The target was a putative glutamine amidotransferase from unclassified Verrucomicrobiota.

Target sequence: MKWLVTRGVSRAASRRYEDWLARLDIQCAVVHPGGRLPGTLNGYSALLLTGGGDVNPSLYGDRRGSDTGDIDDRRDQTELRLIGAFISERKPVFGICRGLQVLNVALRGRLIQHVPAWLEERGAREEHRKLGDQDSSHGLNLREGTRFADALAAIRDVNSAHHQALDPARLGNNLRVAALSPAGVIEAVEGTDATPALLGVQWHPERMPFDHPASSGLLRYMQELAARAGV

Starting minibinder sequence: QILFVVAAEKILNNPKKAKKYLKELKKKGNKKLAKELKKVIKALKKGDDNEEVLGFWKTFNEEDDEEAFKLMQKVVS

Predicted complex (target, then binder):
Amino acid sequence: MKWLVTRGVSRAASRRYEDWLARLDIQCAVVHPGGRLPGTLNGYSALLLTGGGDVNPSLYGDRRGSDTGDIDDRRDQTELRLIGAFISERKPVFGICRGLQVLNVALRGRLIQHVPAWLEERGAREEHRKLGDQDSSHGLNLREGTRFADALAAIRDVNSAHHQALDPARLGNNLRVAALSPAGVIEAVEGTDATPALLGVQWHPERMPFDHPASSGLLRYMQELAARAGV
Amino acid sequence: QILFVVAAEKILNNPKKAKKYLKELKKKGNKKLAKELKKVIKALKKGDDNEEVLGFWKTFNEEDDEEAFKLMQKVVS
């Protein structure tokens, strides 16, 4: 059984996700923006939504802000269709960075369109964007009582390379917060008990040293979820 | 209760279900969403409905109409 993996226009970025999956011998097929969807989900055990540009704010009923860019409507449409199809067949959906955000939007959640402005309004400072060529880093507060916290207690810090995030005022249906940054930016969500195979993270595990718990620990947990969803 | 993204996938890719939902929206007087859905139904015949489906999603989320969502549930059940 393979995972179906979405991508943006960057082949190098897509290769990082493929290489990350390969560390645990996870076979995958990649869907290009606006590319042909598989005629059946037979043979796929999970959907992985990967990083990229911003989700079109019209999809969550918002006006495009001045800092929102790099929109790809064909990618947005492809991923919304895949999310619906995988959930309909009770198969896991995993989201990384942009992938977390589009999963939230598919479930009628909203996004913070520019995290620096949102933090400033709250009297807080925390870097979530790249610093030159390097990802930034920050701590991670796991939410007590979540399956995420029980499985991934070793994760204490993560890399970061994003400027948008999930809006805590309107979280997607059947999602709950699993982790926050110290400043209160949502960094992970999991599905509620009705949708236990949904999981998303805001950081980039594919760019971390593999032996970091936020990379290999997360991937092993996703693999466990994909193995259980078949039953 | 079926999640929106699942119900939308089932309706927007099935002309029979899309037409059924259109009738329910018209009956309840939701003219704006019915107009967007009619565009989707026409685009299904052409085989490229990306722009029309995005327009429907936008209108649905702007209205945030619980009755329109309940009707969607009824059509897919």
């Amino acid at each position: 059984m393979k995972w179906l993996v979405t991508r943006g226009v960057s082949r190098a970025a897509s290769r990082r996700y493929e290489d990350w999956l390969a560390r645990l011998d996870i076979q995958c097929a990649v869907v290009h923006p606006g590319g042909r969807l598989p005629g059946t989900l037979n043979g796929y055990s999970a959907l992985l939504l990967t990083g990229g540009g911003d989700v079109n704010p019209s999809l969550y009923g918002d006006r495009r802000g001045s800092d929102t860019g790099d929109i790809d409507d064909r990618r947005d449409q492809t991923e919304l269709r895949l999310i619906g199809a995988f959930i309909s067949e009770r198969k896991p959906v995993f989201g990384i960075c942009r992938g977390l955000q589009v999963l939230n939007v598919a479930l009628r959640g909203r996004l913070i369109q520019h995290v620096p402005a949102w933090l400033e309004e709250r009297g807080a400072r925390e870097e979530h964007r790249k610093l030159g060529d390097q990802d930034s880093s920050h701590g991670l507060n796991l939410r007590e009582g979540t399956r995420f916290a029980d499985a991934l207690a070793a994760i204490r810090d993560v890399n970061s390379a994003h400027h948008q995030a999930l809006d805590p005022a309107r979280l997607g249906n059947n999602l709950r917060v699993a982790a926050l940054s110290p400043a209160g930016v949502i960094e992970a969500v999991e599905g509620t008990d009705a949708t236990p195979a949904l999981l998303g993270v805001q950081w980039h595990p594919e760019r971390m040293p593999f032996d970091h718990p936020a990379s290999s620990g997360l991937l092993r947990y996703m693999q466990e979820l994909a193995a259980r969803a078949g039953v | 209760q079926i999640l929106f993204v699942v119900a939308a996938e089932k309706i927007l890719n099935n002309p029979k279900k899309a037409k059924k939902y259109l009738k329910e929206l018209k009956k309840k007087g939701n003219k704006k969403l019915a107009k967007e859905l009619k565009k989707v139904i026409k685009a299904l015949k052409k085989g490229d409905d990306n722009e029309e489906v995005l327009g429907f999603w936008k209108t649905f989320n702007e209205e945030d109409d619980e009755e329109a969502f309940k009707l969607m549930q009824k059509v897919v059940s």

All structures and outcomes described here were predicted rather than measured, and may not reflect real binding.

## Round 1: D49Y

After the binder substitution D49Y, the modelled interface was plausibly more stable than in the starting design. In a binder loop, D49 had formed a salt bridge with target R81, which the tyrosine only grazed. Binder E9 took over that bridge and binder E62 met target G61, so the benefit may have been indirect. This variant became the reference.

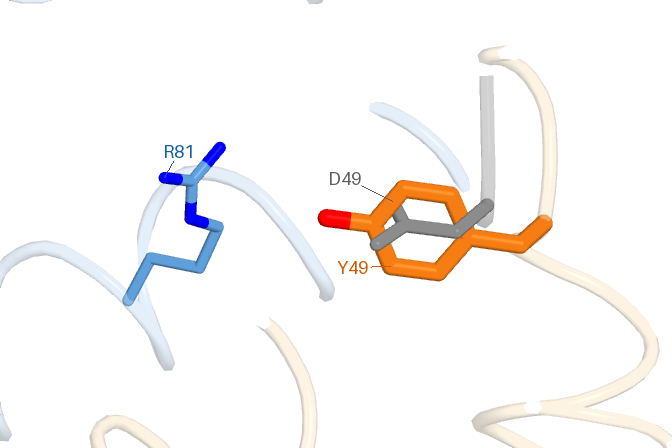
Binder substitution D49Y beside target R81, with the old side chain in gray, the new one in orange and the target in blue. Only one of the repeated predictions is pictured each time, with dashes for its possible hydrogen bonds; the description keeps to bonds found in a majority of the models.

## Round 2: L54Y

L54Y appeared to impair predicted binding severely. On binder helix 4, L54 had rested against target L59 and D73. Tyrosine retained both, hydrogen-bonded to D73 and reached target Q77, but neighbouring contacts shifted, and binder W57 parted from target L59. The ring was probably too bulky for this site.

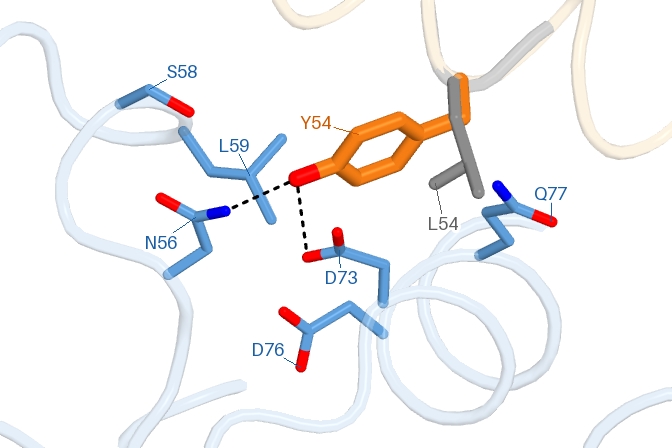
L54Y near target L59, D73 and Q77, with the previous binder superimposed on the new pose.

## Round 3: L54S

With L54S in the binder, affinity was expected to fall far below that of the reference. Serine scarcely reached target L59 and D73, against which leucine had packed. Together with the tyrosine result, this suggested a need for a nonpolar side chain of moderate size.

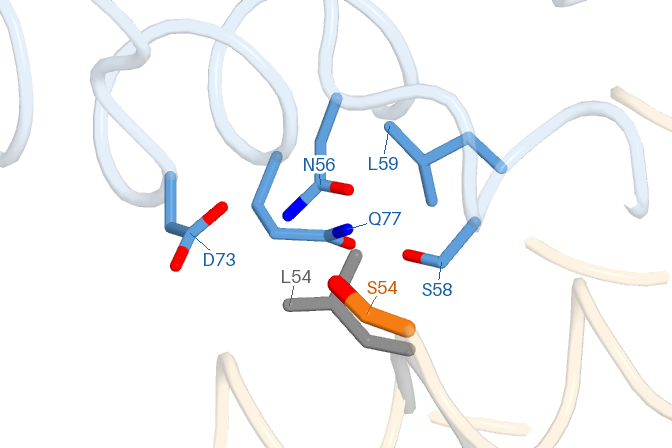
L54S near target L59, D73 and Q77.

## Round 4: W57V

The predicted interface was far less stable after W57V. From binder helix 4, the tryptophan had spanned target L59, L80 and A106, a hydrophobic patch that valine was presumably too small to cover. The variant could not be placed reliably on the target, leaving its contacts unknown.

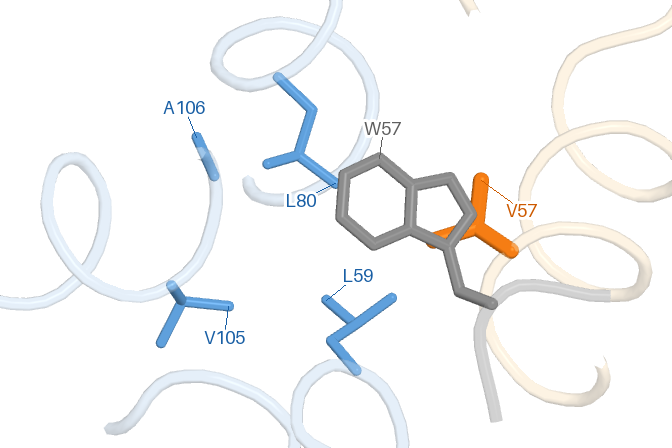
W57V with target L59, L80, V105 and A106.

## Round 5: N13D

N13D appeared to weaken computed binding greatly. On binder helix 1, N13 had only brushed target R81, and aspartate made no consistent contact, despite a charge that might have suited arginine. So small a change in contacts did not explain the loss.

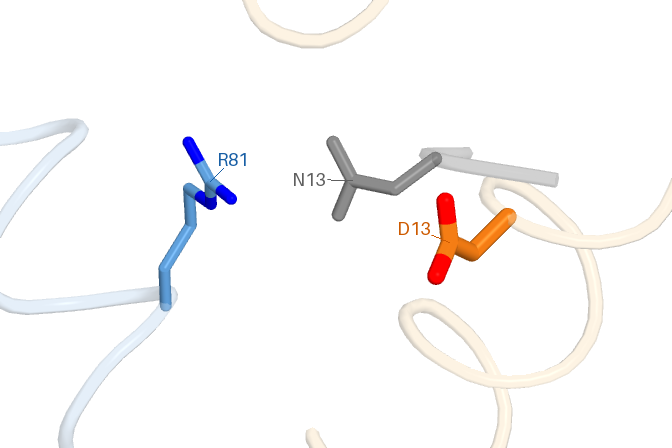
N13D beside target R81.

## Round 6: V5T

A binder carrying V5T was predicted to lose much of its affinity. V5, on binder helix 1, had nestled against target I83, G84 and A106, whereas the variant had no dependable binding orientation. Since threonine is close to valine in shape, its hydroxyl was probably ill suited to these nonpolar surroundings.

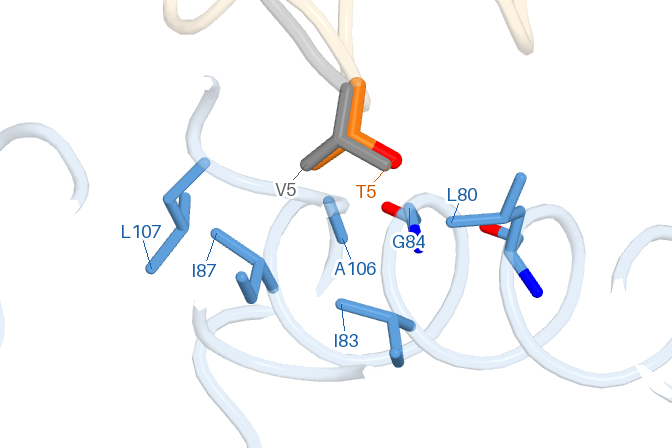
V5T among target I83, G84 and A106.

## Round 7: V6L

V6L left the modelled interface much less stable. V6 had lain against target I87 and S88 from binder helix 1, and with leucine the arrangement of the complex became uncertain. A longer side chain may not have fitted between the closely apposed helices.

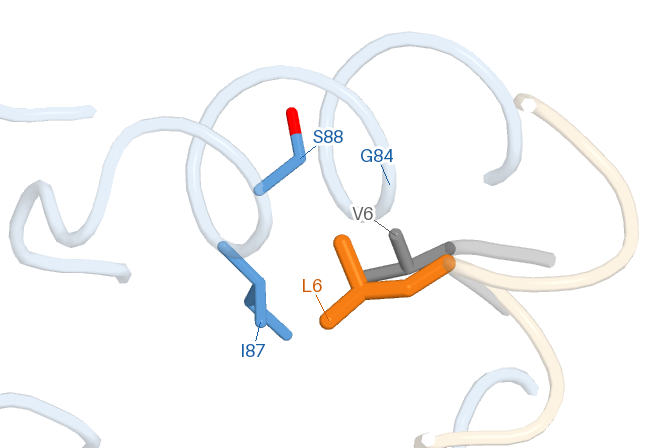
V6L with target G84, I87 and S88.

## Round 8: N50A

N50A appeared to improve predicted binding. In the reference, N50 on binder helix 4 had touched only target Q77, while alanine also packed against D73 and R74. Binder Y49 and N61 gained hydrogen bonds to target R81 and R108, respectively, although binder L3 lost its contacts and binder E9 its salt bridge. A small, helix-favoring residue may have let the helix seat more closely. The new reference carried D49Y and N50A.

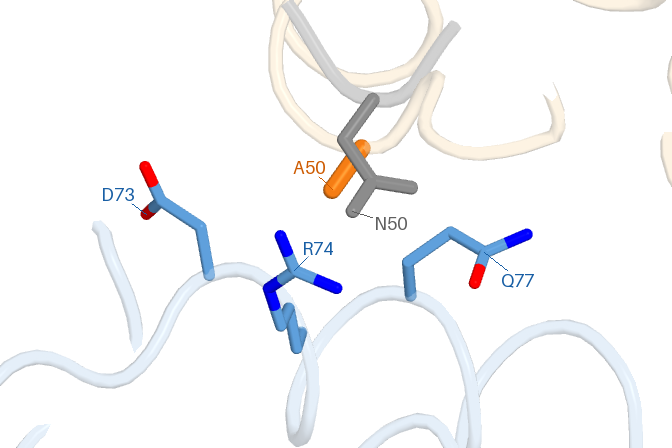
N50A with target D73, R74 and Q77.

## Round 9: E24K

With E24K, the binder's affinity was expected to hold roughly steady. Neither glutamate nor lysine at this site on binder helix 2 engaged the target consistently, which probably explained the tolerance of a charge reversal. The hydrogen bond from binder Y49 to target R81 disappeared at no evident cost. The reference was retained.

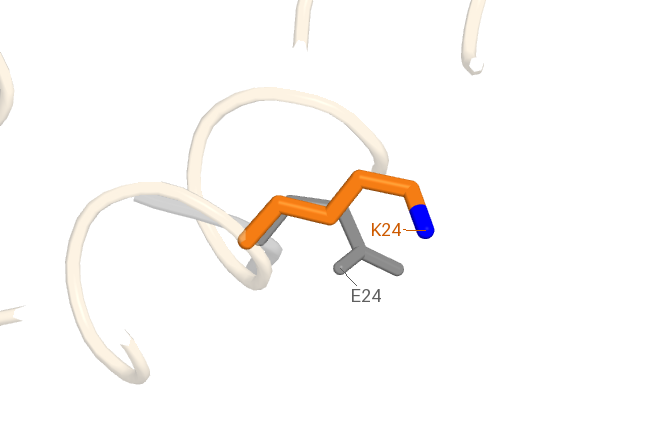
E24K, with no target residue near enough to be drawn.

## Round 10: D48N

After D48N, the computed interface was plausibly as stable as before. The binder loop residue D48 had formed a salt bridge with target R74, which asparagine only skimmed. The bridge thus seemed to contribute little, as is common for ion pairs exposed to water. The substitution was not carried forward.

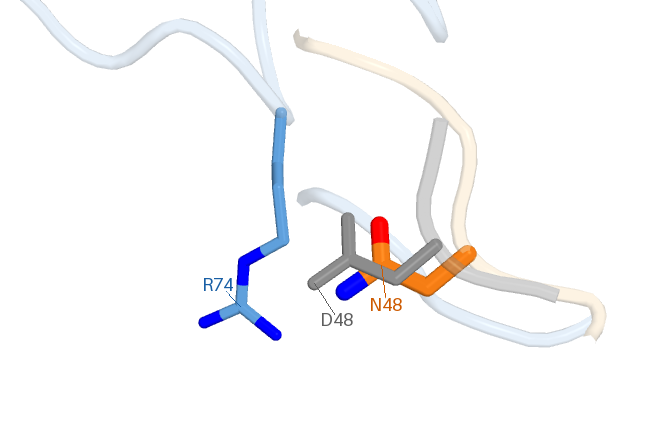
D48N beside target R74.

## Round 11: F4Y

F4Y appeared to damage modelled binding substantially. On binder helix 1, either ring lay against target R108. With tyrosine, however, binder W57 lost target L59 and A106, and binder A50 lost target D73. Accommodating the hydroxyl may have shifted the binder enough to loosen its helix 4.

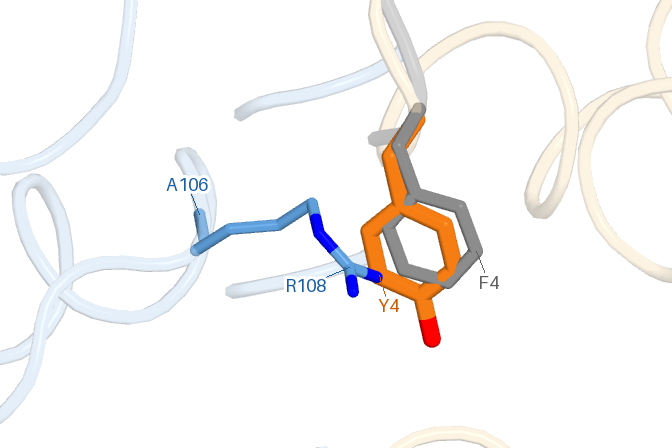
F4Y with target A106 and R108.

## Round 12: E9K

Affinity was predicted to drop sharply if the binder carried E9K. On binder helix 1, E9 had packed against target R81 and G84, but the lysine variant yielded no trustworthy placement. Repulsion between lysine and that arginine was a likely cause.

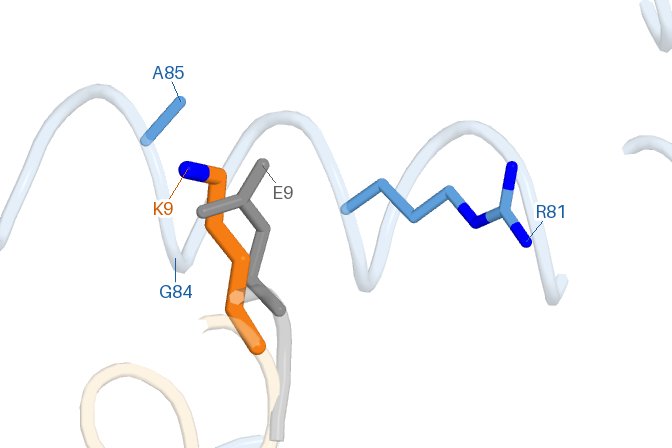
E9K with target R81, G84 and A85.

## Round 13: V6S

The modelled interface lost much of its stability with V6S. Binder V6 had fitted against target G84, I87 and S88, whereas serine hydrogen-bonded to S88 and the backbone of G84. These bonds apparently could not replace nonpolar packing. Given the leucine result, the site seemed selective for both size and hydrophobicity.

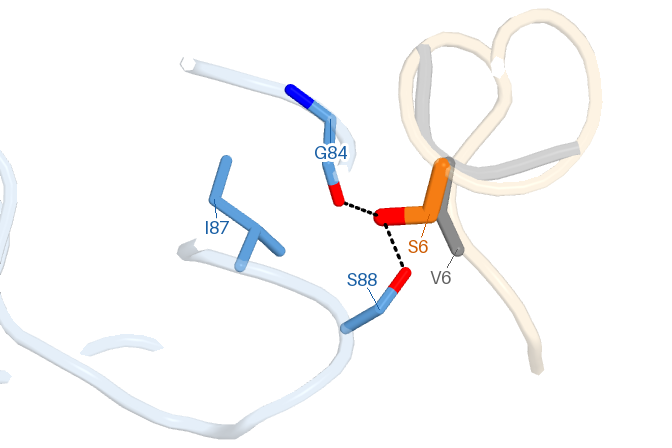
V6S with target G84, I87 and S88.

## Round 14: K58A

K58A appeared to impair predicted binding. Both lysine and alanine touched target S58 from binder helix 4, but binder A50 no longer met target D73. The longer side chain may have helped position the helix, although the contacts offered only a partial explanation.

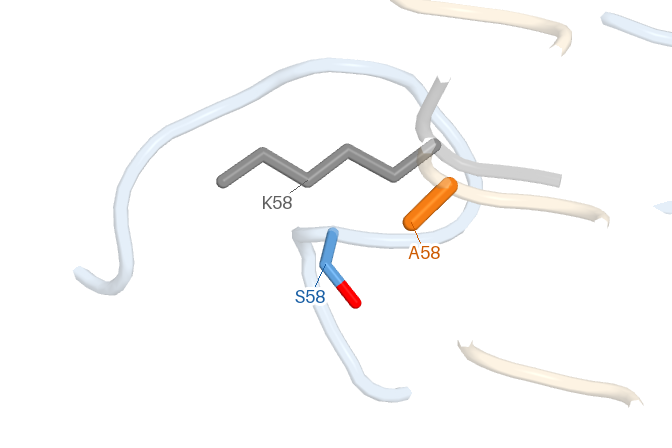
K58A beside target S58.

## Round 15: V5F

A binder bearing V5F was expected to have far lower affinity. Binder V5 had fitted against target I83, G84 and A106, and no well-defined complex emerged with phenylalanine. Where threonine had seemed too polar, this ring was probably too large.

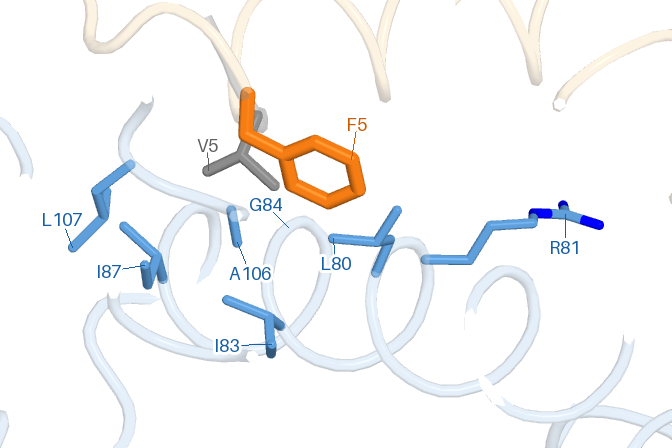
V5F among target I83, G84, I87 and A106.

## Round 16: N61S

The predicted interface was about as stable after N61S as before. On binder helix 4, N61 had hydrogen-bonded to target R108 and the backbone of target L59. Serine kept only the backbone bond and packed against target L59 and Y60. Elsewhere, binder L3 and E9 regained contacts while binder V6, N13 and A50 lost some, changes that perhaps cancelled out. The reference stayed in place.

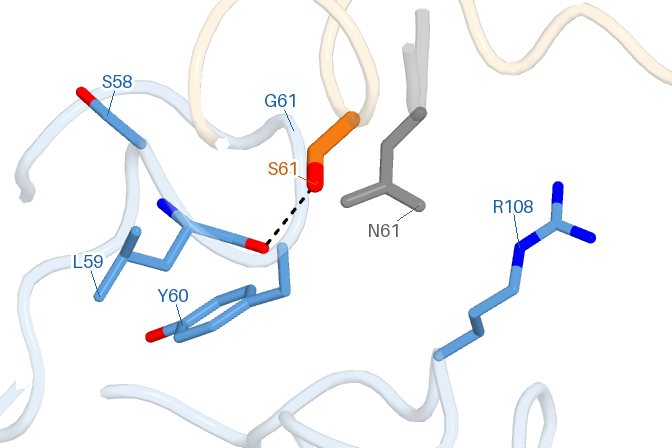
N61S with target L59, Y60 and R108.

## Round 17: L54V

L54V appeared to improve computed binding greatly. Valine on binder helix 4 met target L59 and D73, just as leucine had, so the contacts alone did not account for the gain. Compared with leucine and tyrosine it may have fitted more compactly, while preserving the nonpolar surface that serine lacked. L54V joined D49Y and N50A in the reference.

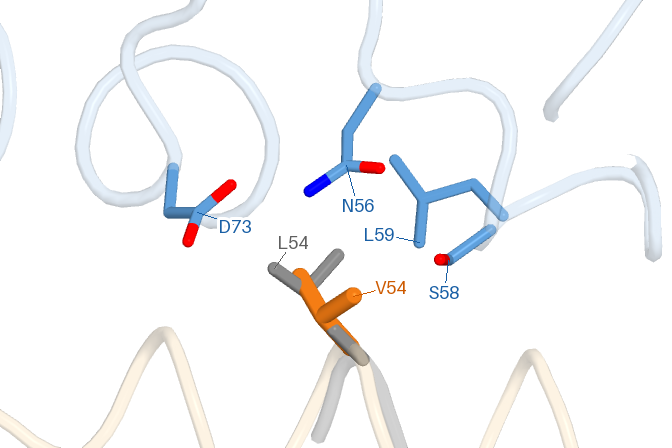
L54V with target N56, S58, L59 and D73.

## Round 18: N13Q

With N13Q, the binder's affinity was predicted to fall. In the reference, N13 on binder helix 1 both packed against and hydrogen-bonded to target R81. Glutamine did the same, and binder E9 additionally reached target A85, leaving the decline unexplained by the contacts. Asparagine was retained.

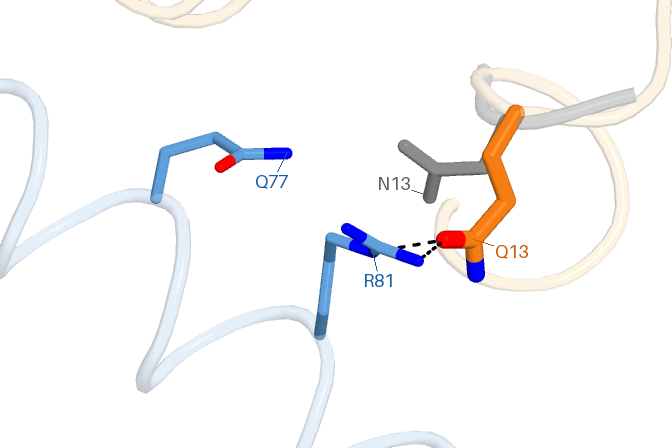
N13Q with target Q77 and R81.

## The resulting design and the target's preferences

The best design combined D49Y, N50A and L54V, and was predicted to bind far better than the starting design, with a confidently modelled interface.

Final sequence: QILFVVAAEKILNNPKKAKKYLKELKKKGNKKLAKELKKVIKALKKGDYAEEVVGFWKTFNEEDDEEAFKLMQKVVS

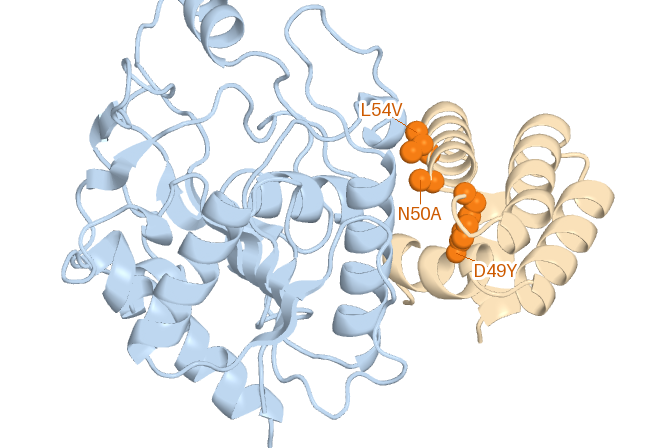
The whole final complex, with the target in pale blue, the binder in pale orange and the side chains that differ from the start as orange spheres.

The predictions favored an interface carried by close nonpolar packing from binder helices 1 and 4. On helix 1, they favored valine at positions 5 and 6, facing the target surface formed by I83, G84, I87, S88 and A106. Both larger and more polar replacements fared badly. Binder F4 was preferred to tyrosine beside target R108, and binder E9 and N13 outperformed the alternatives tried near target R81.

On binder helix 4, the predictions favored a small alanine at position 50 against target D73, R74 and Q77, a compact valine at 54 against target L59 and D73, and the broad ring of W57 across target L59, L80 and A106. Lysine was preferred to alanine at binder position 58, while position 61 accepted either asparagine or serine, each bonding to the target backbone.

The salt bridges from binder loop positions 48 and 49 appeared dispensable, and new hydrogen bonds did not make up for disturbed packing. The predictions therefore favored avoiding added bulk or hydroxyl groups at binder positions 4, 5, 6 and 54, a small side chain at 57, and a positive charge at 9, next to target R81.